Researcher: The target is an NYN domain-containing protein from the Rhizobium/Agrobacterium group.

Target sequence: MAIHHRVAVLIDAENVPGDMAEPVLREARAYGATVARRAYGDFAQGRGTGWLVAAAAHAVDTIQVSSPNKAKNFSDMRMTIDAVELMLANRVDVFCLVSSDGDFTPLAIHLRGAGKLVVGIGAKPASASFRQSCDAFHIVSQPATPPVVVATTSKPPAKPGDQPANQKMSLPLLSKAFKRLGAGEGDGWVSLSTLGVALREIEPNFTVKSYGSASLKKLLLQEPSLEWEQRPNKVVVRVRAGIAVISA

Starting binder: QLSSSLLSMLRYARRELLALRIYKEMLKRKARRKGEKPDSESSYYFEIVDREIEALERIIRRLS

Modeller: All structures and binding outcomes here are computed predictions, not laboratory measurements.

Researcher: The first design changes the binder with p.Arg15His, p.Glu16Val, p.Ile22Leu and p.Tyr23Asn, all in helix 1. Arg15 salt-bridges target Glu85 and touches Leu88, while Glu16 grazes target Ile81. Ile22 nestles among target Thr80, Pro106, Leu107 and His110, and Tyr23 rests on target Asp76 and Met77. Should I expect binding to stay intact, or change?

Modeller: Expect a change for the worse. No reliable bound arrangement emerges. Losing a salt bridge and an aromatic ring may matter, but the swaps cannot be separated.

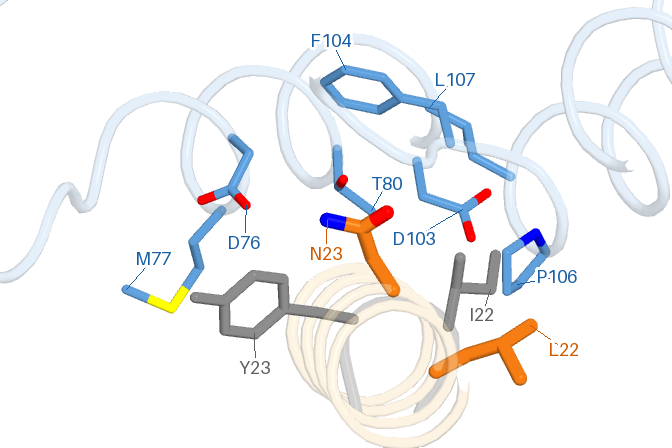
Swaps p.Ile22Leu and p.Tyr23Asn are overlaid on the earlier pose, old side chains gray and new ones orange, with target residues including Asp76, Met77 and Pro106 in blue. The close-ups each come from a single predicted structure, whose polar contacts are dashed; the description keeps to bonds found in a majority of the models.

Researcher: Take p.Lys34Asn and p.Glu41Asp. Lys34 in helix 1 has no lasting target contact, and Glu41 in helix 2 brushes target Ala71. Is predicted affinity better than the starting binder's?

Modeller: No, about equal, so neither is kept. Asn34 stays free, and Asp41 skims target Ala71 and Lys72, probably too lightly to matter.

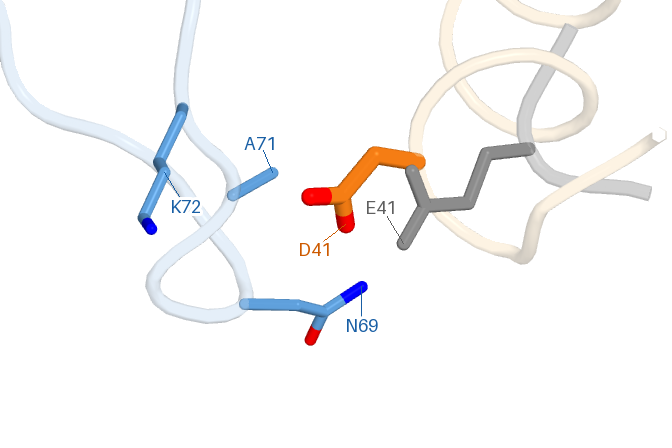
Swap p.Glu41Asp is shown with target Asn69, Ala71 and Lys72.

Researcher: Consider p.Leu18Gln, p.Glu25Tyr, p.Arg29Gln and p.Tyr45Trp. Leu18 touches target Val84 and His110, Glu25 meets target Pro106, and Tyr45 in helix 2 meets target Phe74. Arg29 salt-bridges target Asp103, hydrogen-bonds to Ser129 and lies against Thr105 and Pro106. True or false: predicted binding weakens.

Modeller: True, by a lot, and the binder's placement is uncertain. Glutamine would supply neither leucine's hydrophobic surface nor arginine's charge, though the bulkier aromatics could also contribute.

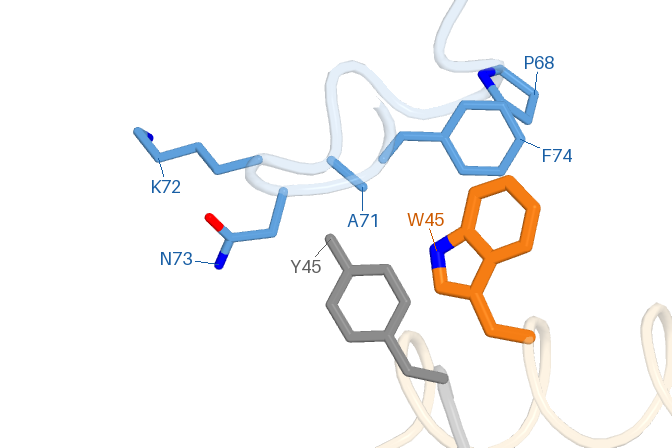
Swap p.Tyr45Trp is shown with target Pro68, Lys72 and Phe74.

Researcher: Take p.Glu16Phe, p.Ile22Leu, p.Tyr23Lys and p.Tyr44Asp. Glu16 and Tyr44 graze target Ile81 and Pro68 respectively. Ile22 occupies the patch around target Leu107, and Tyr23 covers target Asp76 and Met77. Should I expect binding to hold, or shift?

Modeller: Expect it to shift sharply for the worse. The new contacts are unresolved, but disturbed packing at binder positions 22 and 23 is a plausible cause.

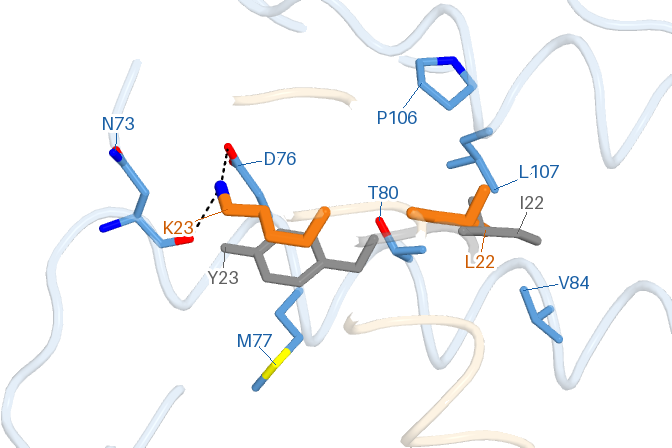
Swaps p.Ile22Leu and p.Tyr23Lys appear with target Asp76, Met77 and Leu107.

Researcher: Consider p.Met26Ser and p.Tyr45Phe. Met26 in helix 1 lies against target loop residues Phe104 and Pro106, and Tyr45 against target Phe74. Does modelled affinity improve?

Modeller: No, it is poorer, with no dependable pose. Serine may be too small and polar for that hydrophobic patch, although losing the tyrosine hydroxyl could matter too.

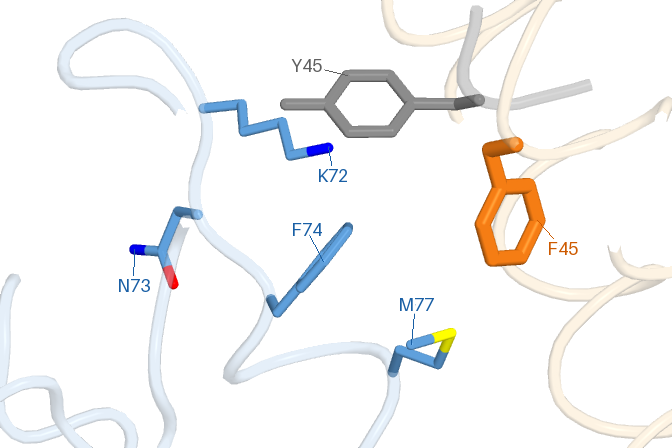
Swap p.Tyr45Phe is overlaid on the earlier pose beside target Asn73 and Phe74.

Researcher: Take p.Lys28Val and p.Tyr44Glu. Lys28 in helix 1 has no steady target partner, and Tyr44 in helix 2 brushes target Pro68. True or false: the binder is predicted to bind less well.

Modeller: False; predicted binding is far better, making this the best design so far. Val28 makes no contact, but Glu44 hydrogen-bonds to target Asn69 and lies against Lys72, forming a salt bridge. Binder Tyr45 gains a hydrogen bond to the target's Asn73 backbone. Binder Ile48 and Arg33 gain packing against target Phe74 and Asp103 respectively, while Leu18 loses target His110. Anchoring that target loop through Lys72 probably helps, though neither swap appears alone.

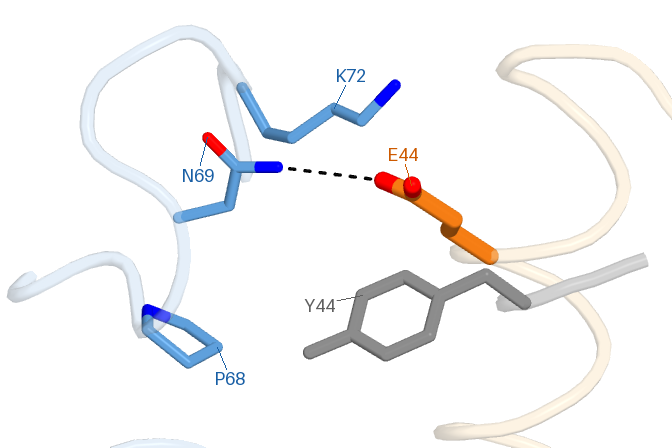
Swap p.Tyr44Glu is shown with target Pro68, Asn69 and Lys72.

Researcher: On that background, consider p.Tyr23Phe, p.Met26His, p.Glu41Leu and p.Glu52Arg. Here Tyr23 hydrogen-bonds to target Asp76 as well as packing there, and Met26 covers target Phe104 and Pro106. Glu41 has a backbone hydrogen bond with target Lys72, and Glu52 is free. Should I expect binding to stay intact, or change?

Modeller: Expect it to become much worse, with no trustworthy pose. Phenylalanine cannot make the hydroxyl's hydrogen bond, and histidine may suit the hydrophobic patch less well than flexible methionine.

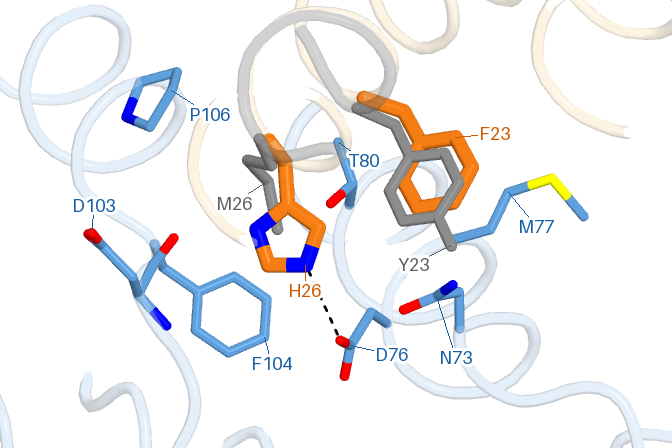
Swaps p.Met26His and p.Tyr23Phe appear with target Asp76, Phe104 and Pro106.

Researcher: Take p.Glu16Asp, p.Ala19Arg, p.Arg29Ile and p.Arg33Gln, along helix 1. Glu16 skims target Ile81, Ala19 sits against target Ile81 and Val84, and both arginines salt-bridge target Asp103. Does predicted affinity beat the best design so far?

Modeller: No, it is far poorer, and the complex is ill-defined. Both positive partners of target Asp103 are gone, and arginine may crowd the space where alanine fits.

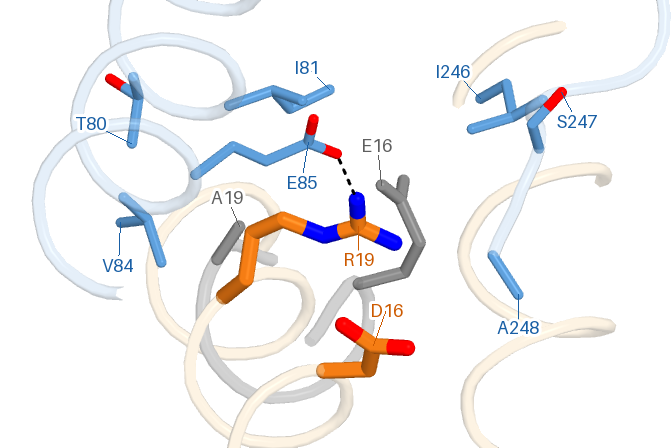
Swaps p.Ala19Arg and p.Glu16Asp appear with target Ile81, Val84 and Glu85.

Researcher: Consider p.Glu25Asn and p.Glu44Asp. Glu25 touches target Pro106, and Glu44 holds target Asn69 and Lys72. True or false: modelled binding drops.

Modeller: True, steeply. Asn25 still touches target Pro106, but Asp44 loses both partners, and new contacts elsewhere do not compensate. Aspartate keeps the charge but is one carbon shorter, which suggests that reach matters.

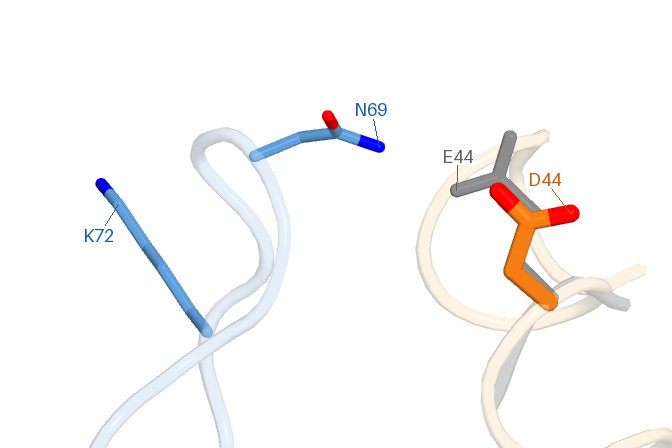
Swap p.Glu44Asp is shown with target Asn69 and Lys72.

Researcher: Take p.Glu25Met and p.Ile48Met. Glu25 rests on target Pro106, and Ile48 in helix 2 on target Phe74. Should I expect binding to hold, or change?

Modeller: Expect a change for the worse. Met25 keeps its contact, but Met48 leaves the target, and binder Glu44 loses its packing and salt bridge with target Lys72. A branched side chain at position 48 may seat helix 2 better.

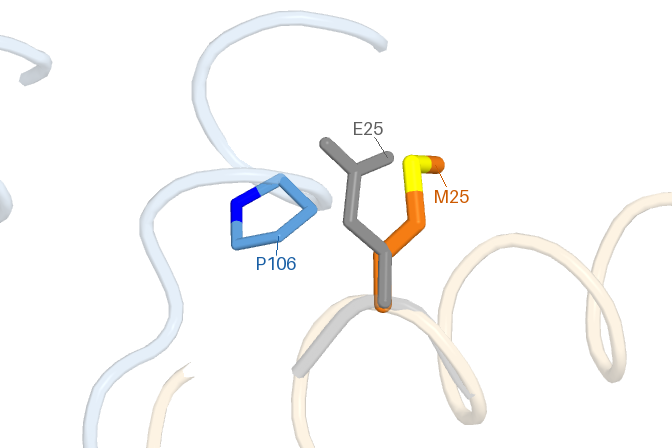
Swap p.Glu25Met is shown with target Pro106.

Researcher: Consider p.Arg51Pro and p.Leu56His. Both sit in helix 2, with no lasting target contact. Is predicted affinity better?

Modeller: Yes, better, and both carry forward. Neither new residue engages the target, and binder Leu20 loses a contact with target Met77. The contacts do not explain this gain, and proline usually disrupts helices.

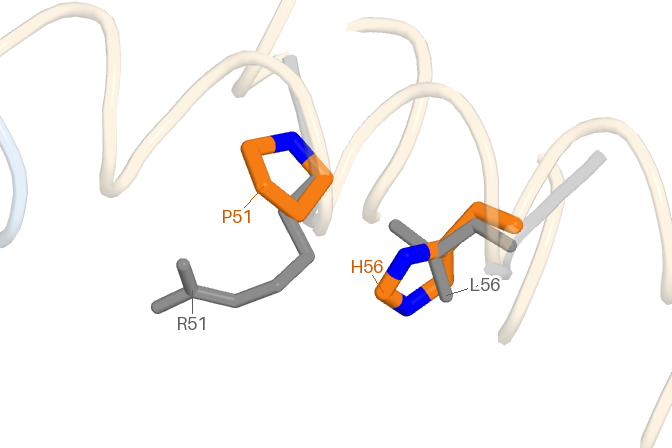
Swaps p.Arg51Pro and p.Leu56His appear with no target residue close enough to draw.

Researcher: Take p.Arg15Gln, p.Tyr23Glu, p.Glu25Lys and p.Ser40Thr. Arg15 meets target Glu85 and Leu88, Tyr23 covers target Asp76 and Met77, and Glu25 touches target Pro106. Ser40, in the binder's loop, is free. True or false: predicted binding falls below the best design so far.

Modeller: True, far below, with no reliable placement. One possible cause is that Glu23 replaces a ring with a negative charge beside acidic target Asp76.

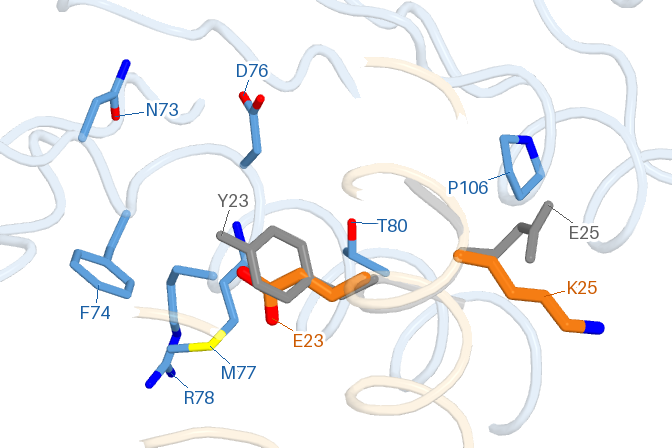
Swaps p.Tyr23Glu and p.Glu25Lys are overlaid on the earlier pose near target Asp76, Met77 and Pro106.

Researcher: Consider p.Glu16Asp, p.Ala19Glu, p.Glu41Lys and p.Ile48Val. Glu16 grazes target Ile81, and Ala19 meets target Ile81 and Val84. Glu41 is now free, while Ile48 touches target Pro68 and Phe74. Should I expect binding to stay intact, or shift?

Modeller: Expect a large shift for the worse. The pose is uncertain, but a larger, charged residue at binder position 19 probably fits poorly against that hydrophobic stretch of target helix.

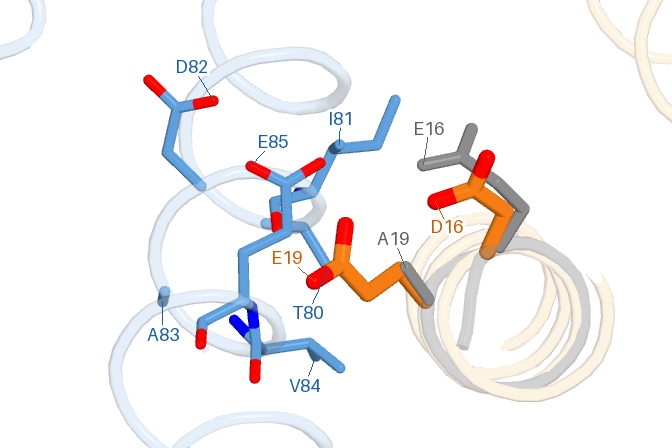
Swaps p.Ala19Glu and p.Glu16Asp are overlaid on the earlier pose near target Ile81, Val84 and Glu85.

Researcher: Take p.Met9Glu, p.Glu16Gln, p.Glu25Ala and p.Ile48Val. Met9 in helix 1 is free, Glu16 brushes target Ile81, Glu25 meets target Pro106, and Ile48 touches target Pro68 and Phe74. Does computed affinity improve?

Modeller: Yes, and this becomes the best design so far. Gln16 hydrogen-bonds to target Glu85, which binder Arg15 stops touching. Ala25 and Val48 preserve the old contacts, and Glu9 stays free. Replacing an acid with a neutral hydrogen-bond donor beside target Glu85 plausibly helps, though that swap is not isolated.

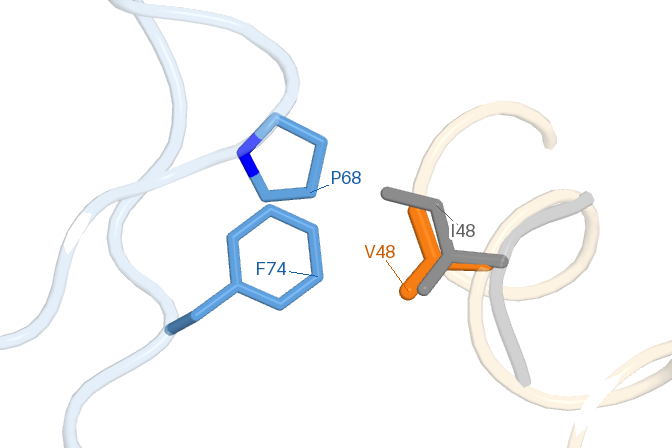
Swap p.Ile48Val is shown with target Pro68 and Phe74.

Researcher: Consider p.Leu18Ile, p.Ile22Leu, p.Ala25Phe and p.Glu41Gln. Leu18 meets target Val84 and His110, and Ile22 meets target Thr80, Pro106, Leu107 and His110. Ala25 touches target Pro106, and Glu41 skims target Lys72. True or false: predicted binding weakens.

Modeller: True, it weakens. The swapped positions keep their partners, except that Leu22 loses target Thr80. Binder Tyr23 also loses that threonine, while Ala19 gains it. Isoleucine's branching may fit position 22 better, but the other swaps could share the blame.

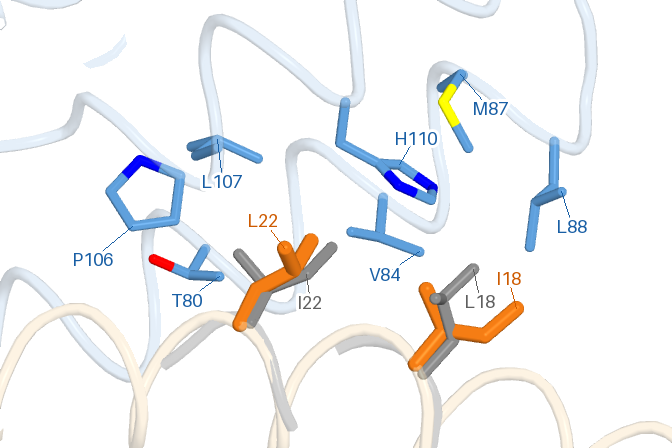
Swaps p.Ile22Leu and p.Leu18Ile appear with target Thr80, Val84 and His110.

Researcher: Take p.Ser4Pro in helix 1 and p.Ala55Lys in helix 2. Neither old residue has a steady target partner. Should I expect binding to stay intact, or change?

Modeller: Expect it to stay about the same, so neither is kept. Both positions remain off the interface, and binder Arg15 regains its salt bridge with target Glu85 without evident benefit.

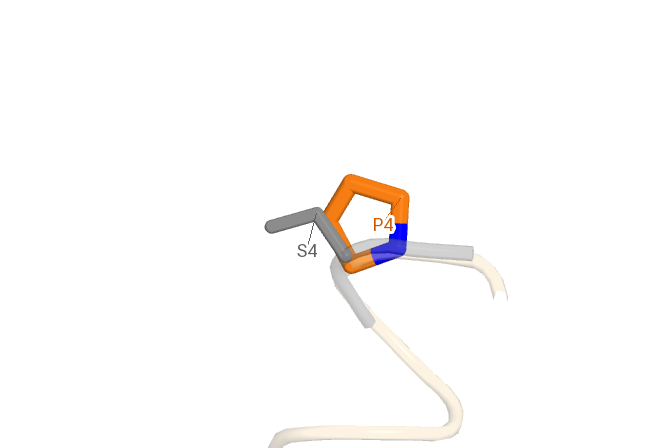
Swap p.Ser4Pro appears with no target residue close enough to draw.

Researcher: Which design is best overall?

Modeller: The one carrying p.Met9Glu, p.Glu16Gln, p.Glu25Ala, p.Lys28Val, p.Tyr44Glu, p.Ile48Val, p.Arg51Pro and p.Leu56His. It is predicted to bind far better than the starting binder, with a confidently modelled interface.

Its sequence is: QLSSSLLSELRYARRQLLALRIYKAMLVRKARRKGEKPDSESSEYFEVVDPEIEAHERIIRRLS

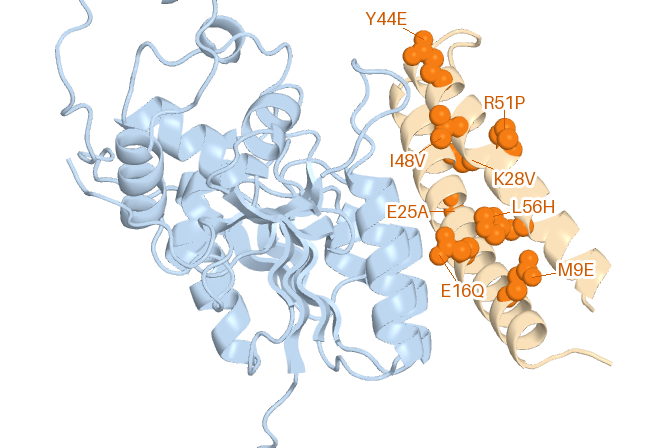
The whole final complex shows the target in pale blue and the binder in pale orange, with side chains that differ from the start as orange spheres.

Researcher: What does this target want from a binder?

Modeller: The swaps come in groups, so individual preferences are inferred. On helix 1, the predictions favor a hydrophobic face: Leu18 and a small Ala19 against target Val84, Ile22 between target Thr80 and Leu107, Tyr23 over target Asp76 and Met77, and Met26 against target Phe104 and Pro106. Alanine suffices at position 25. At one end, Arg15 covers target Leu88 and neutral Gln16 bonds to target Glu85. At the other, Arg29 and Arg33 supply positive charge for target Asp103.

On helix 2, they favor Glu44, long enough to reach target Asn69 and Lys72, with Tyr45 and a branched valine or isoleucine at position 48 against target Phe74. They argue against large or charged residues at binder position 19, polar replacements in the hydrophobic face, removing the arginines that face target Asp103, and shortening the binder's acid at position 44.